# Design review: a nanobody against a DUF971 domain-containing protein

## The target and its site

The target was a DUF971 domain-containing protein from an Acidimicrobiia bacterium, possibly one domain of a longer sequence. DUF marks a domain of unknown function.

Target sequence: MSTFPQRIEVNEGTRVDITWDDGTETSYPARQLRVACMCAGCREPVGQAALQALLAGDDPITITETALVGGYALRFVFGPDGHGTGVYPLEDLRAMTESTAQ

The binder was a nanobody of 113 residues, numbered sequentially along the chain.

Starting binder sequence: EVQLVESGGGVVQPGGSLRLSCVASRIIFSIHSMAWYRQTPGNQRDWLATITYNGGLGYADSVKGRFTVSRDNAKNTVYLQMNSLRPEDTALYYCRDLNYGYWGQGTLVTVSS

Every structure and every binding outcome here was computed, and nothing was measured in a laboratory.

The site on the target combined helical residues (R31, Q32, V35, A36, C42, R43, P45, Q48, A49, Q52, L55, A56, D92 and A95) with loop residues (M38, E44, M96, T97 and E98). It therefore offered small nonpolar surface around V35 and A36, polar glutamines at Q48 and Q52, and positive charge at R31 and R43.

In the starting model, the binder's CDR1 placed I28 on the target's E98, I31 on M96 and T97, and S33 on V35. In CDR2, T50 hydrogen-bonded to Q48, T52 packed against A36 and M38, and Y53 lay against A36 and M96. In CDR3, the backbones of L98 and N99 hydrogen-bonded to R31, while the side chain of R96 sat near that same positive charge. Framework residues Y37, W47 and D61 reached Q52, Q48 and P45.

## CDR2 and the tip of CDR3, near Q48, R43 and R31

Trial 1 combined T50S + G101W on the starting design. Note on T50S + G101W: predicted binding went down by a large margin, so the starting design was kept. Before the change, binder T50 hydrogen-bonded to and packed on the target's Q48, while G101 only grazed R31. Afterwards the model settled on no reliable placement, so no new contacts could be read. The great bulk of tryptophan in place of glycine may have been hard to accommodate, but the pair was never separated.

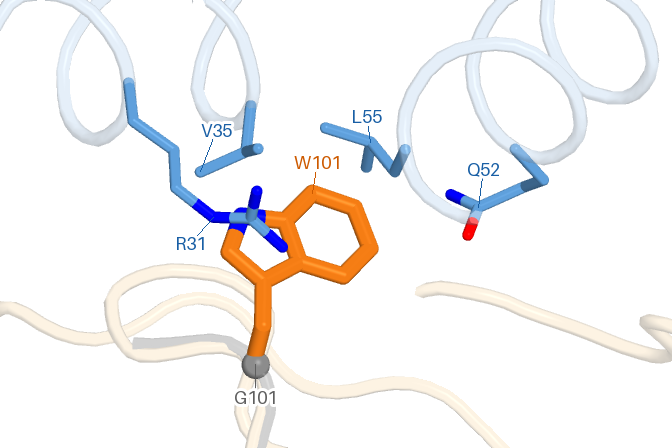
Close-up of G101W laid onto the earlier design's pose, with the old side chain in gray, the new one in orange, and the target's R31, V35, Q52 and L55 in blue. Here and below, any dashes link polar atoms that lie close in one sampled model; the description keeps to bonds found in a majority of the models.

Trial 2 made the substitution G58S on the starting design. G58S rendered the binder plainly stickier toward the target, by prediction, and became the best design so far. G58, in CDR2, had no steady contact with the target. The serine side chain hydrogen-bonded to the backbone of the target's R43 and packed against R43 and Q48. A small polar side chain probably suited this polar patch better than no side chain at all.

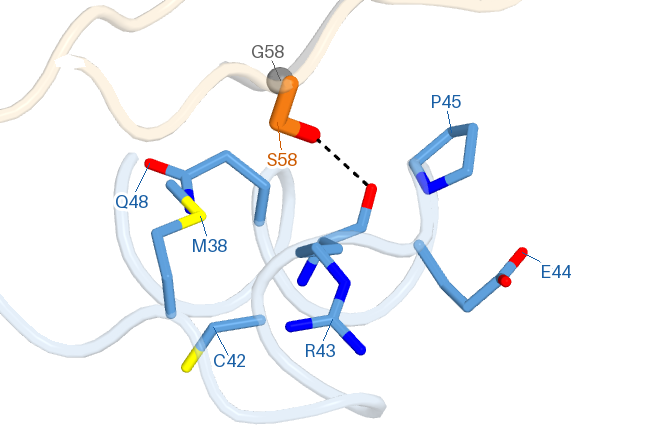
Close-up of G58S beside the target's M38, C42, R43, E44, P45 and Q48.

## CDR1 and CDR2 across A36, M38 and M96

Trial 3 combined I31T + T52N on the best design so far. When it came to I31T + T52N, predicted binding to the target got worse, and the pair was dropped. Binder I31 had packed on the target's M96 and T97; T31 kept only M96. N52 still packed on A36 and M38 and added a hydrogen bond to the backbone of A36. Elsewhere, T50 gained packing on M38 but lost its hydrogen bond to Q52, R96 lost one to the backbone of L55, and W47 lost its packing on A49. Less greasy surface at position 31 may have contributed, though the two changes cannot be told apart.

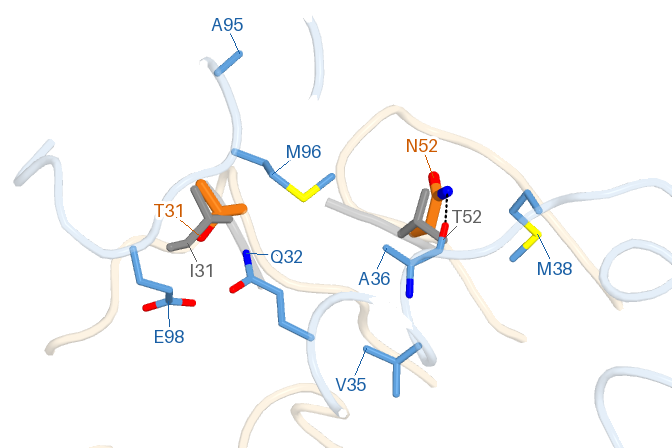
Close-up of I31T and T52N beside the target's Q32, V35, A36, M38, A95, M96 and E98.

## CDR3 and its neighbors, beside R31 and V35

Trial 4 made the substitution L98Y on the best design so far. Note on L98Y: predicted binding went down sharply, and the substitution was not kept. Binder L98 had packed its side chain on the target's V35 while its backbone hydrogen-bonded to R31. With tyrosine, the model gave no dependable arrangement. The larger, more polar aromatic side chain probably suited the nonpolar surface at V35 less well than leucine.

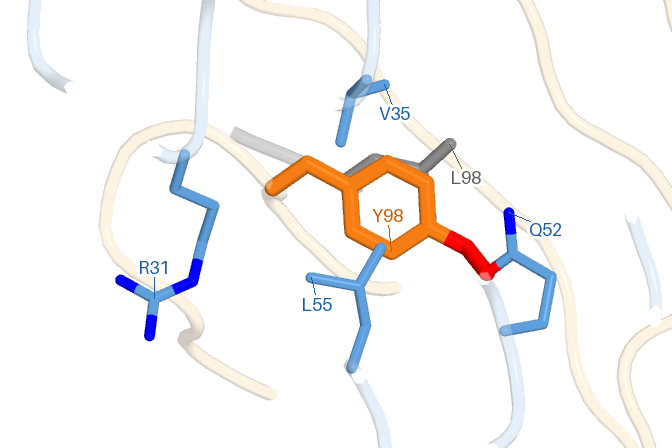
Close-up of L98Y beside the target's R31, V35, Q52 and L55.

Trial 5 made the substitution N99D on the best design so far. N99D rendered the binder far less sticky toward the target, according to the model, and was left behind. Binder N99 had offered a backbone hydrogen bond to the target's R31 and packed on Q32. No trustworthy pose remained with aspartate. A negative charge near positive R31 might have been expected to help, so simple charge pairing does not explain the loss.

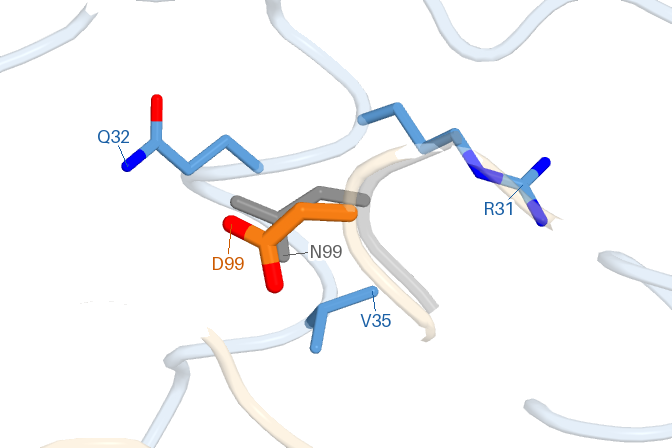
Close-up of N99D beside the target's R31, Q32 and V35.

Trial 6 combined S33F + G101Q on the best design so far. When it came to S33F + G101Q, predicted binding to the target got much worse, and neither change was carried forward. Binder S33 had packed on the target's V35, with G101 at the edge of R31. The variant's position on the target could not be modelled with confidence. Phenylalanine is far larger than serine and may have crowded the surface near V35, but G101Q could equally have mattered.

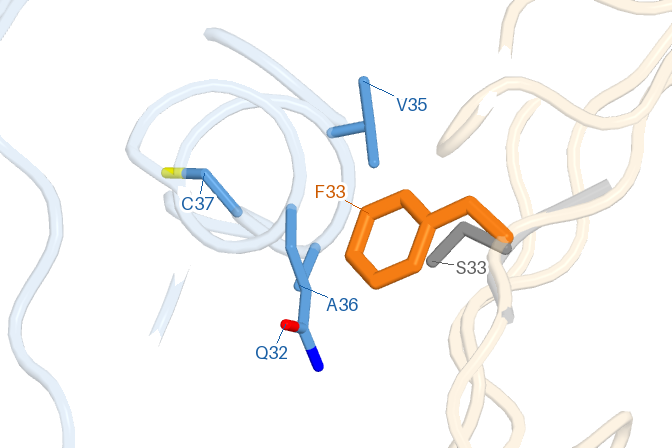
Close-up of S33F laid onto the earlier design's pose, beside the target's Q32, V35, A36 and C37.

Trial 7 combined S58D + L98F on the best design so far. Note on S58D + L98F: predicted binding went down by a large margin, and the pair was discarded. Binder S58 had hydrogen-bonded to the backbone of the target's R43 and packed on R43 and Q48; L98 had packed on V35. Neither new side chain could be placed reliably. As with tyrosine, an aromatic ring at 98 may have been too large, but the added charge at 58 leaves the cause open.

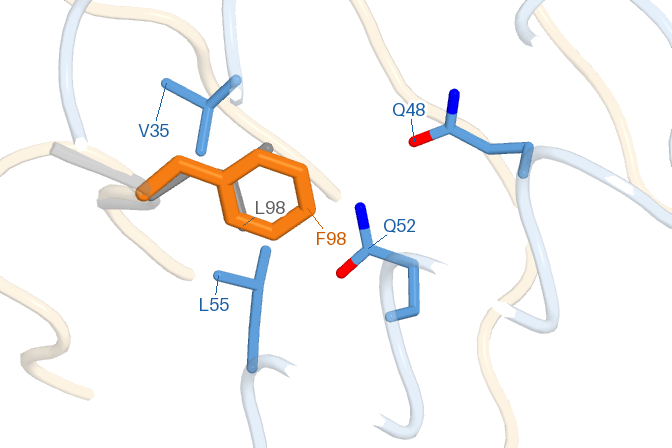
Close-up of L98F laid onto the earlier design's pose, beside the target's V35, Q48, Q52 and L55.

Trial 8 made the substitution R96K on the best design so far. R96K rendered the binder less sticky toward the target, by prediction, and was not kept. Binder R96 had hydrogen-bonded to the backbone of the target's L55 despite lying near the like charge of R31. K96 kept that unfavorable proximity without the hydrogen bond, and T50 lost its hydrogen bond to Q52. Losing polar contacts while keeping the charge clash probably accounts for the drop.

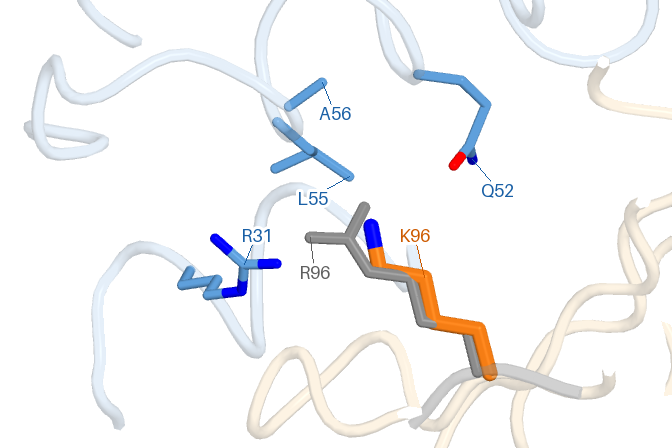
Close-up of R96K beside the target's R31, Q52, L55 and A56.

## CDR1 and CDR2 over V35, M38 and R43

Trial 9 made the substitution S33N on the best design so far. When it came to S33N, predicted binding to the target stayed about where it was, and the existing design was retained. Binder S33 packed on the target's V35; N33 packed on both V35 and A36, and I31 gained contact with E98. The extra contacts brought no predicted benefit, and nothing in the model shows why.

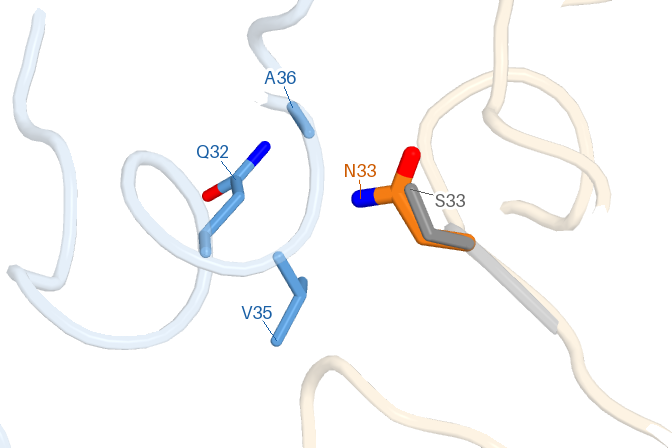
Close-up of S33N beside the target's Q32, V35 and A36.

Trial 10 made the substitution L57Y on the best design so far. Note on L57Y: predicted binding went up plainly, and this became the best design so far. Binder L57 lay at the margin of the target's M38 and R43, and Y57 made the same slight contacts. The listed contacts do not explain the gain.

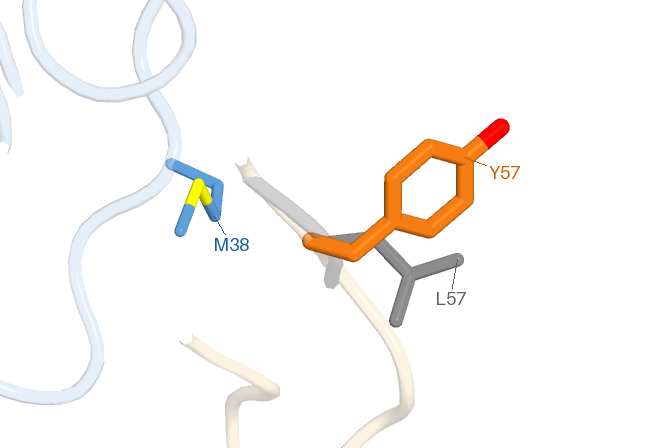
Close-up of L57Y beside the target's M38.

Trial 11 made the substitution S58N on the best design so far. S58N rendered the binder far less sticky toward the target, in the model's estimate, and was rejected. Binder S58 had hydrogen-bonded to the backbone of the target's R43. N58 did so to the backbones of C42, R43 and E44, with packing on R43 and Q48 unchanged, while S33 lost a hydrogen bond to the backbone of V35. More hydrogen bonds did not mean better predicted binding. Asparagine's larger size may have carried a cost, but the contacts do not show one.

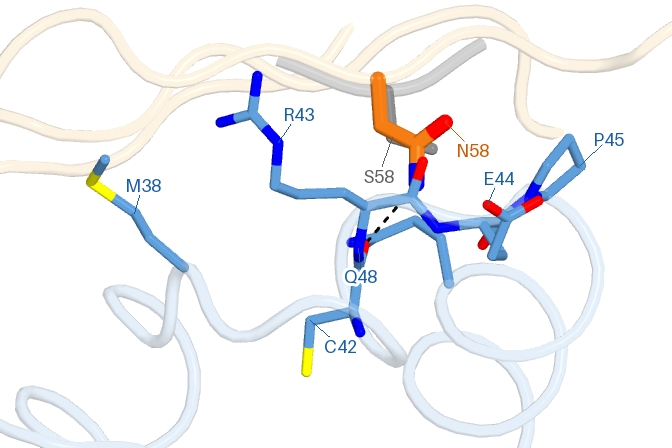
Close-up of S58N beside the target's M38, C42, R43, E44, P45 and Q48.

## CDR2 position 53, facing A36 and M96

Trial 12 combined Y53T + Y100D on the best design so far. When it came to Y53T + Y100D, predicted binding to the target got much worse, and the pair was dropped. Binder Y53 had packed on the target's A36 and M96; T53 only skimmed A36. Position 100 stayed at the fringe of R31 throughout. Hydrogen bonds from T50 to Q52 and from R96 to the backbone of L55 also disappeared. Loss of the broad aromatic surface at 53 is a likely factor, though Y100D was not isolated.

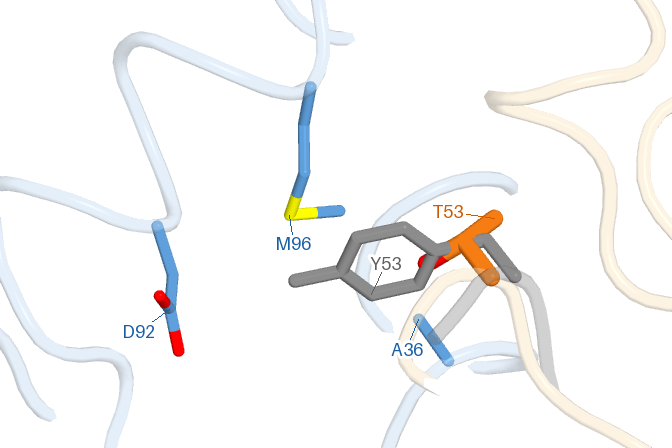
Close-up of Y53T beside the target's A36, D92 and M96.

Trial 13 made the substitution Y53H on the best design so far. Note on Y53H: predicted binding went down, and tyrosine was kept. Binder H53 gained a hydrogen bond to the target's D92 and still packed on M96, but lost A36. Y37 no longer packed on Q52, and R96 lost its hydrogen bond to the backbone of L55. The smaller, more polar ring probably covered this nonpolar surface less well than tyrosine, and the new hydrogen bond did not compensate.

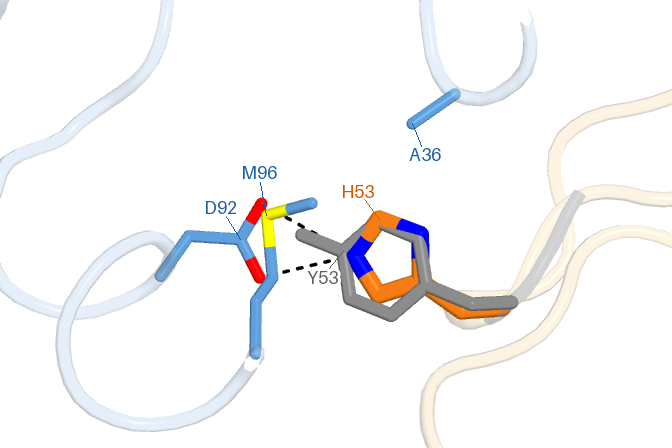
Close-up of Y53H beside the target's A36, D92 and M96.

## CDR1 positions 30 and 33

Trial 14 made the substitution S30D on the best design so far. S30D rendered the binder far less sticky toward the target, by prediction, and was not carried forward. Neither S30 nor D30 of the binder held a steady contact with the target. The only listed loss was the packing of Y37 on Q52, which seems too little to explain so large a drop.

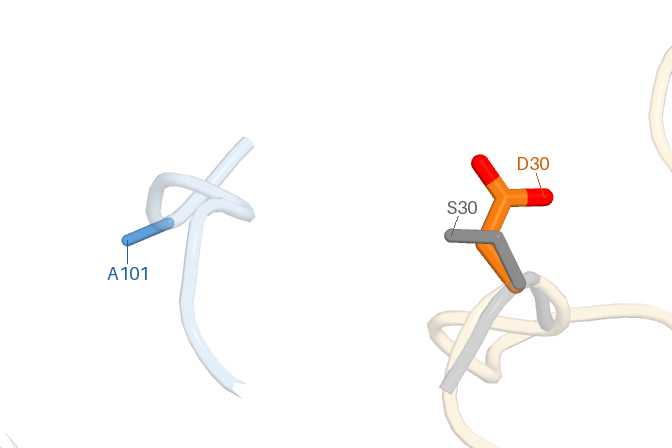
Close-up of S30D beside the target's A101.

Trial 15 made the substitution S33A on the best design so far. When it came to S33A, predicted binding to the target got worse, and serine was retained. Binder S33 had hydrogen-bonded to the backbone of the target's V35 and packed on that residue. A33 kept only the packing, although L98 gained contact with Q52. Alanine's inability to make the side-chain hydrogen bond probably contributed.

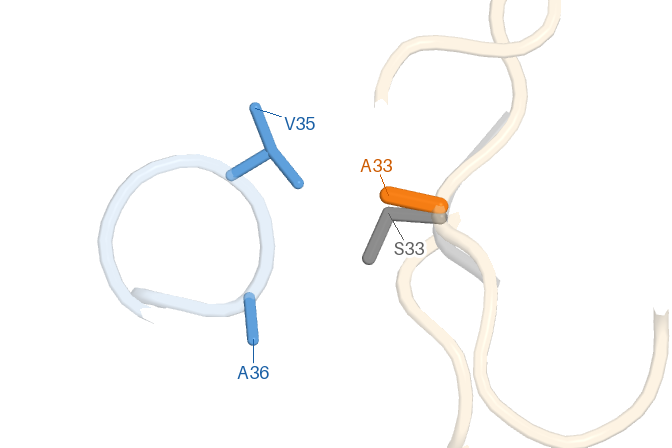
Close-up of S33A beside the target's V35 and A36.

## CDR2 with partners in CDR3 and CDR1

Trial 16 combined T52V + Y100Q on the best design so far. Note on T52V + Y100Q: predicted binding went up plainly, and the pair became the best design so far. Binder V52 kept T52's packing on the target's A36 and M38, and Q100 stayed at the edge of R31 as Y100 had. S33 lost its hydrogen bond to the backbone of V35. Valine's nonpolar side chain may have suited A36 and M38 better than threonine, but the gain belongs to the pair.

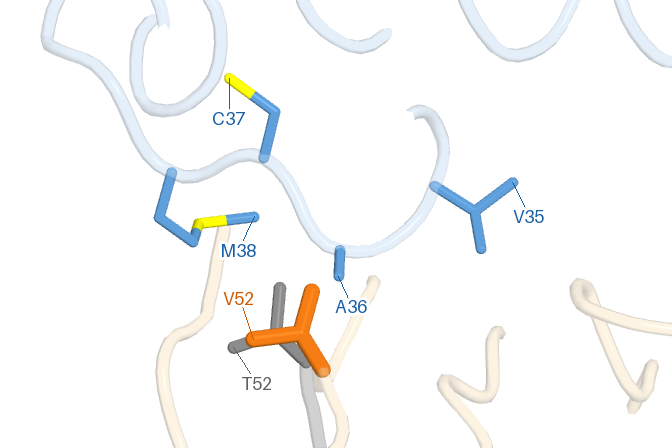
Close-up of T52V beside the target's V35, A36, C37 and M38.

Trial 17 combined S33Y + S58R on the best design so far. S33Y + S58R rendered the binder far less sticky toward the target, in the prediction, and the previous design stood. Binder S33 had packed on the target's V35, and S58 had hydrogen-bonded to the backbone of R43. The variant yielded no pose firm enough to interpret. A bulky ring at 33, or a positive charge at 58 near positive R43, could each have been harmful; the trial cannot say which.

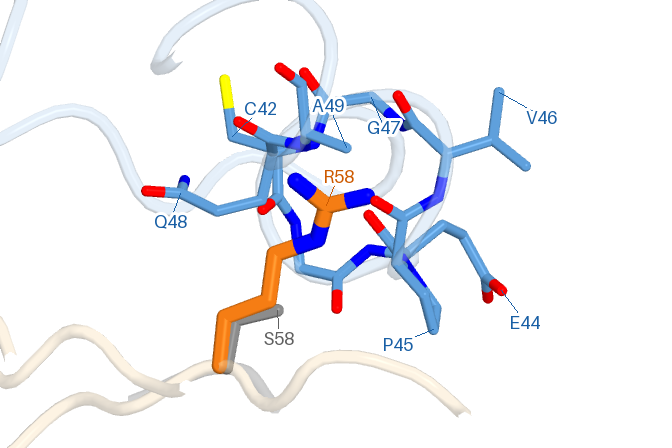
Close-up of S58R laid onto the earlier design's pose, beside the target's C42, R43, E44, P45, V46, G47, Q48 and A49.

## The final design

The overall best was the design from trial 16, carrying T52V + L57Y + G58S + Y100Q. It was predicted to bind far better than the starting design, with a confidently modelled interface.

Final binder sequence: EVQLVESGGGVVQPGGSLRLSCVASRIIFSIHSMAWYRQTPGNQRDWLATIVYNGGYSYADSVKGRFTVSRDNAKNTVYLQMNSLRPEDTALYYCRDLNQGYWGQGTLVTVSS

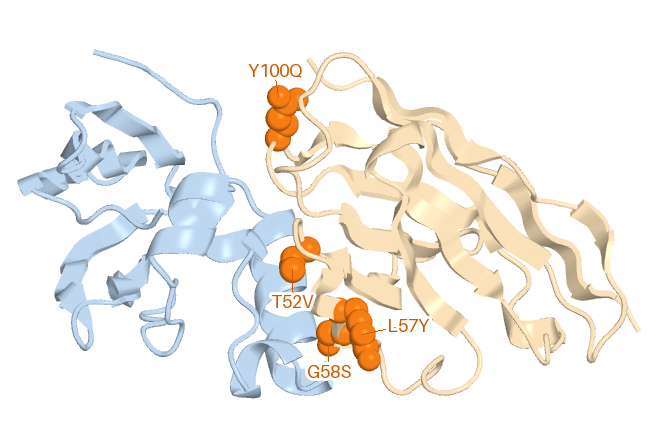
The whole final complex, with the target in pale blue, the binder in pale orange, and the side chains that differ from the start as orange spheres.

## What this target wants from a binder

The predictions favor a small polar side chain at binder position 58, next to the target's R43 and Q48. Serine improved on glycine, while asparagine alone did much worse; aspartate and arginine also fell in pairs that leave their own effects uncertain.

Around the target's V35, they favor leucine at 98 and a compact side chain at 33. Tyrosine at 98 failed alone, and phenylalanine there failed in a pair. At 33, serine and asparagine were about equal, alanine was worse, and the large aromatics appeared only in failing pairs.

Against A36 and M96, tyrosine at 53 is favored over histidine, and probably over threonine. Valine at 52 is a promising match for A36 and M38, though it was tested only with Y100Q. Near R31, arginine at 96 and asparagine at 99 are best kept. Tyrosine at 57 is favored for reasons the contacts leave open.

The predictions advise against aspartate at 30 and urge caution in replacing G101, since both replacements came in failing pairs. They also warn against counting hydrogen bonds: S58N and Y53H each gained some and were still predicted to bind less well.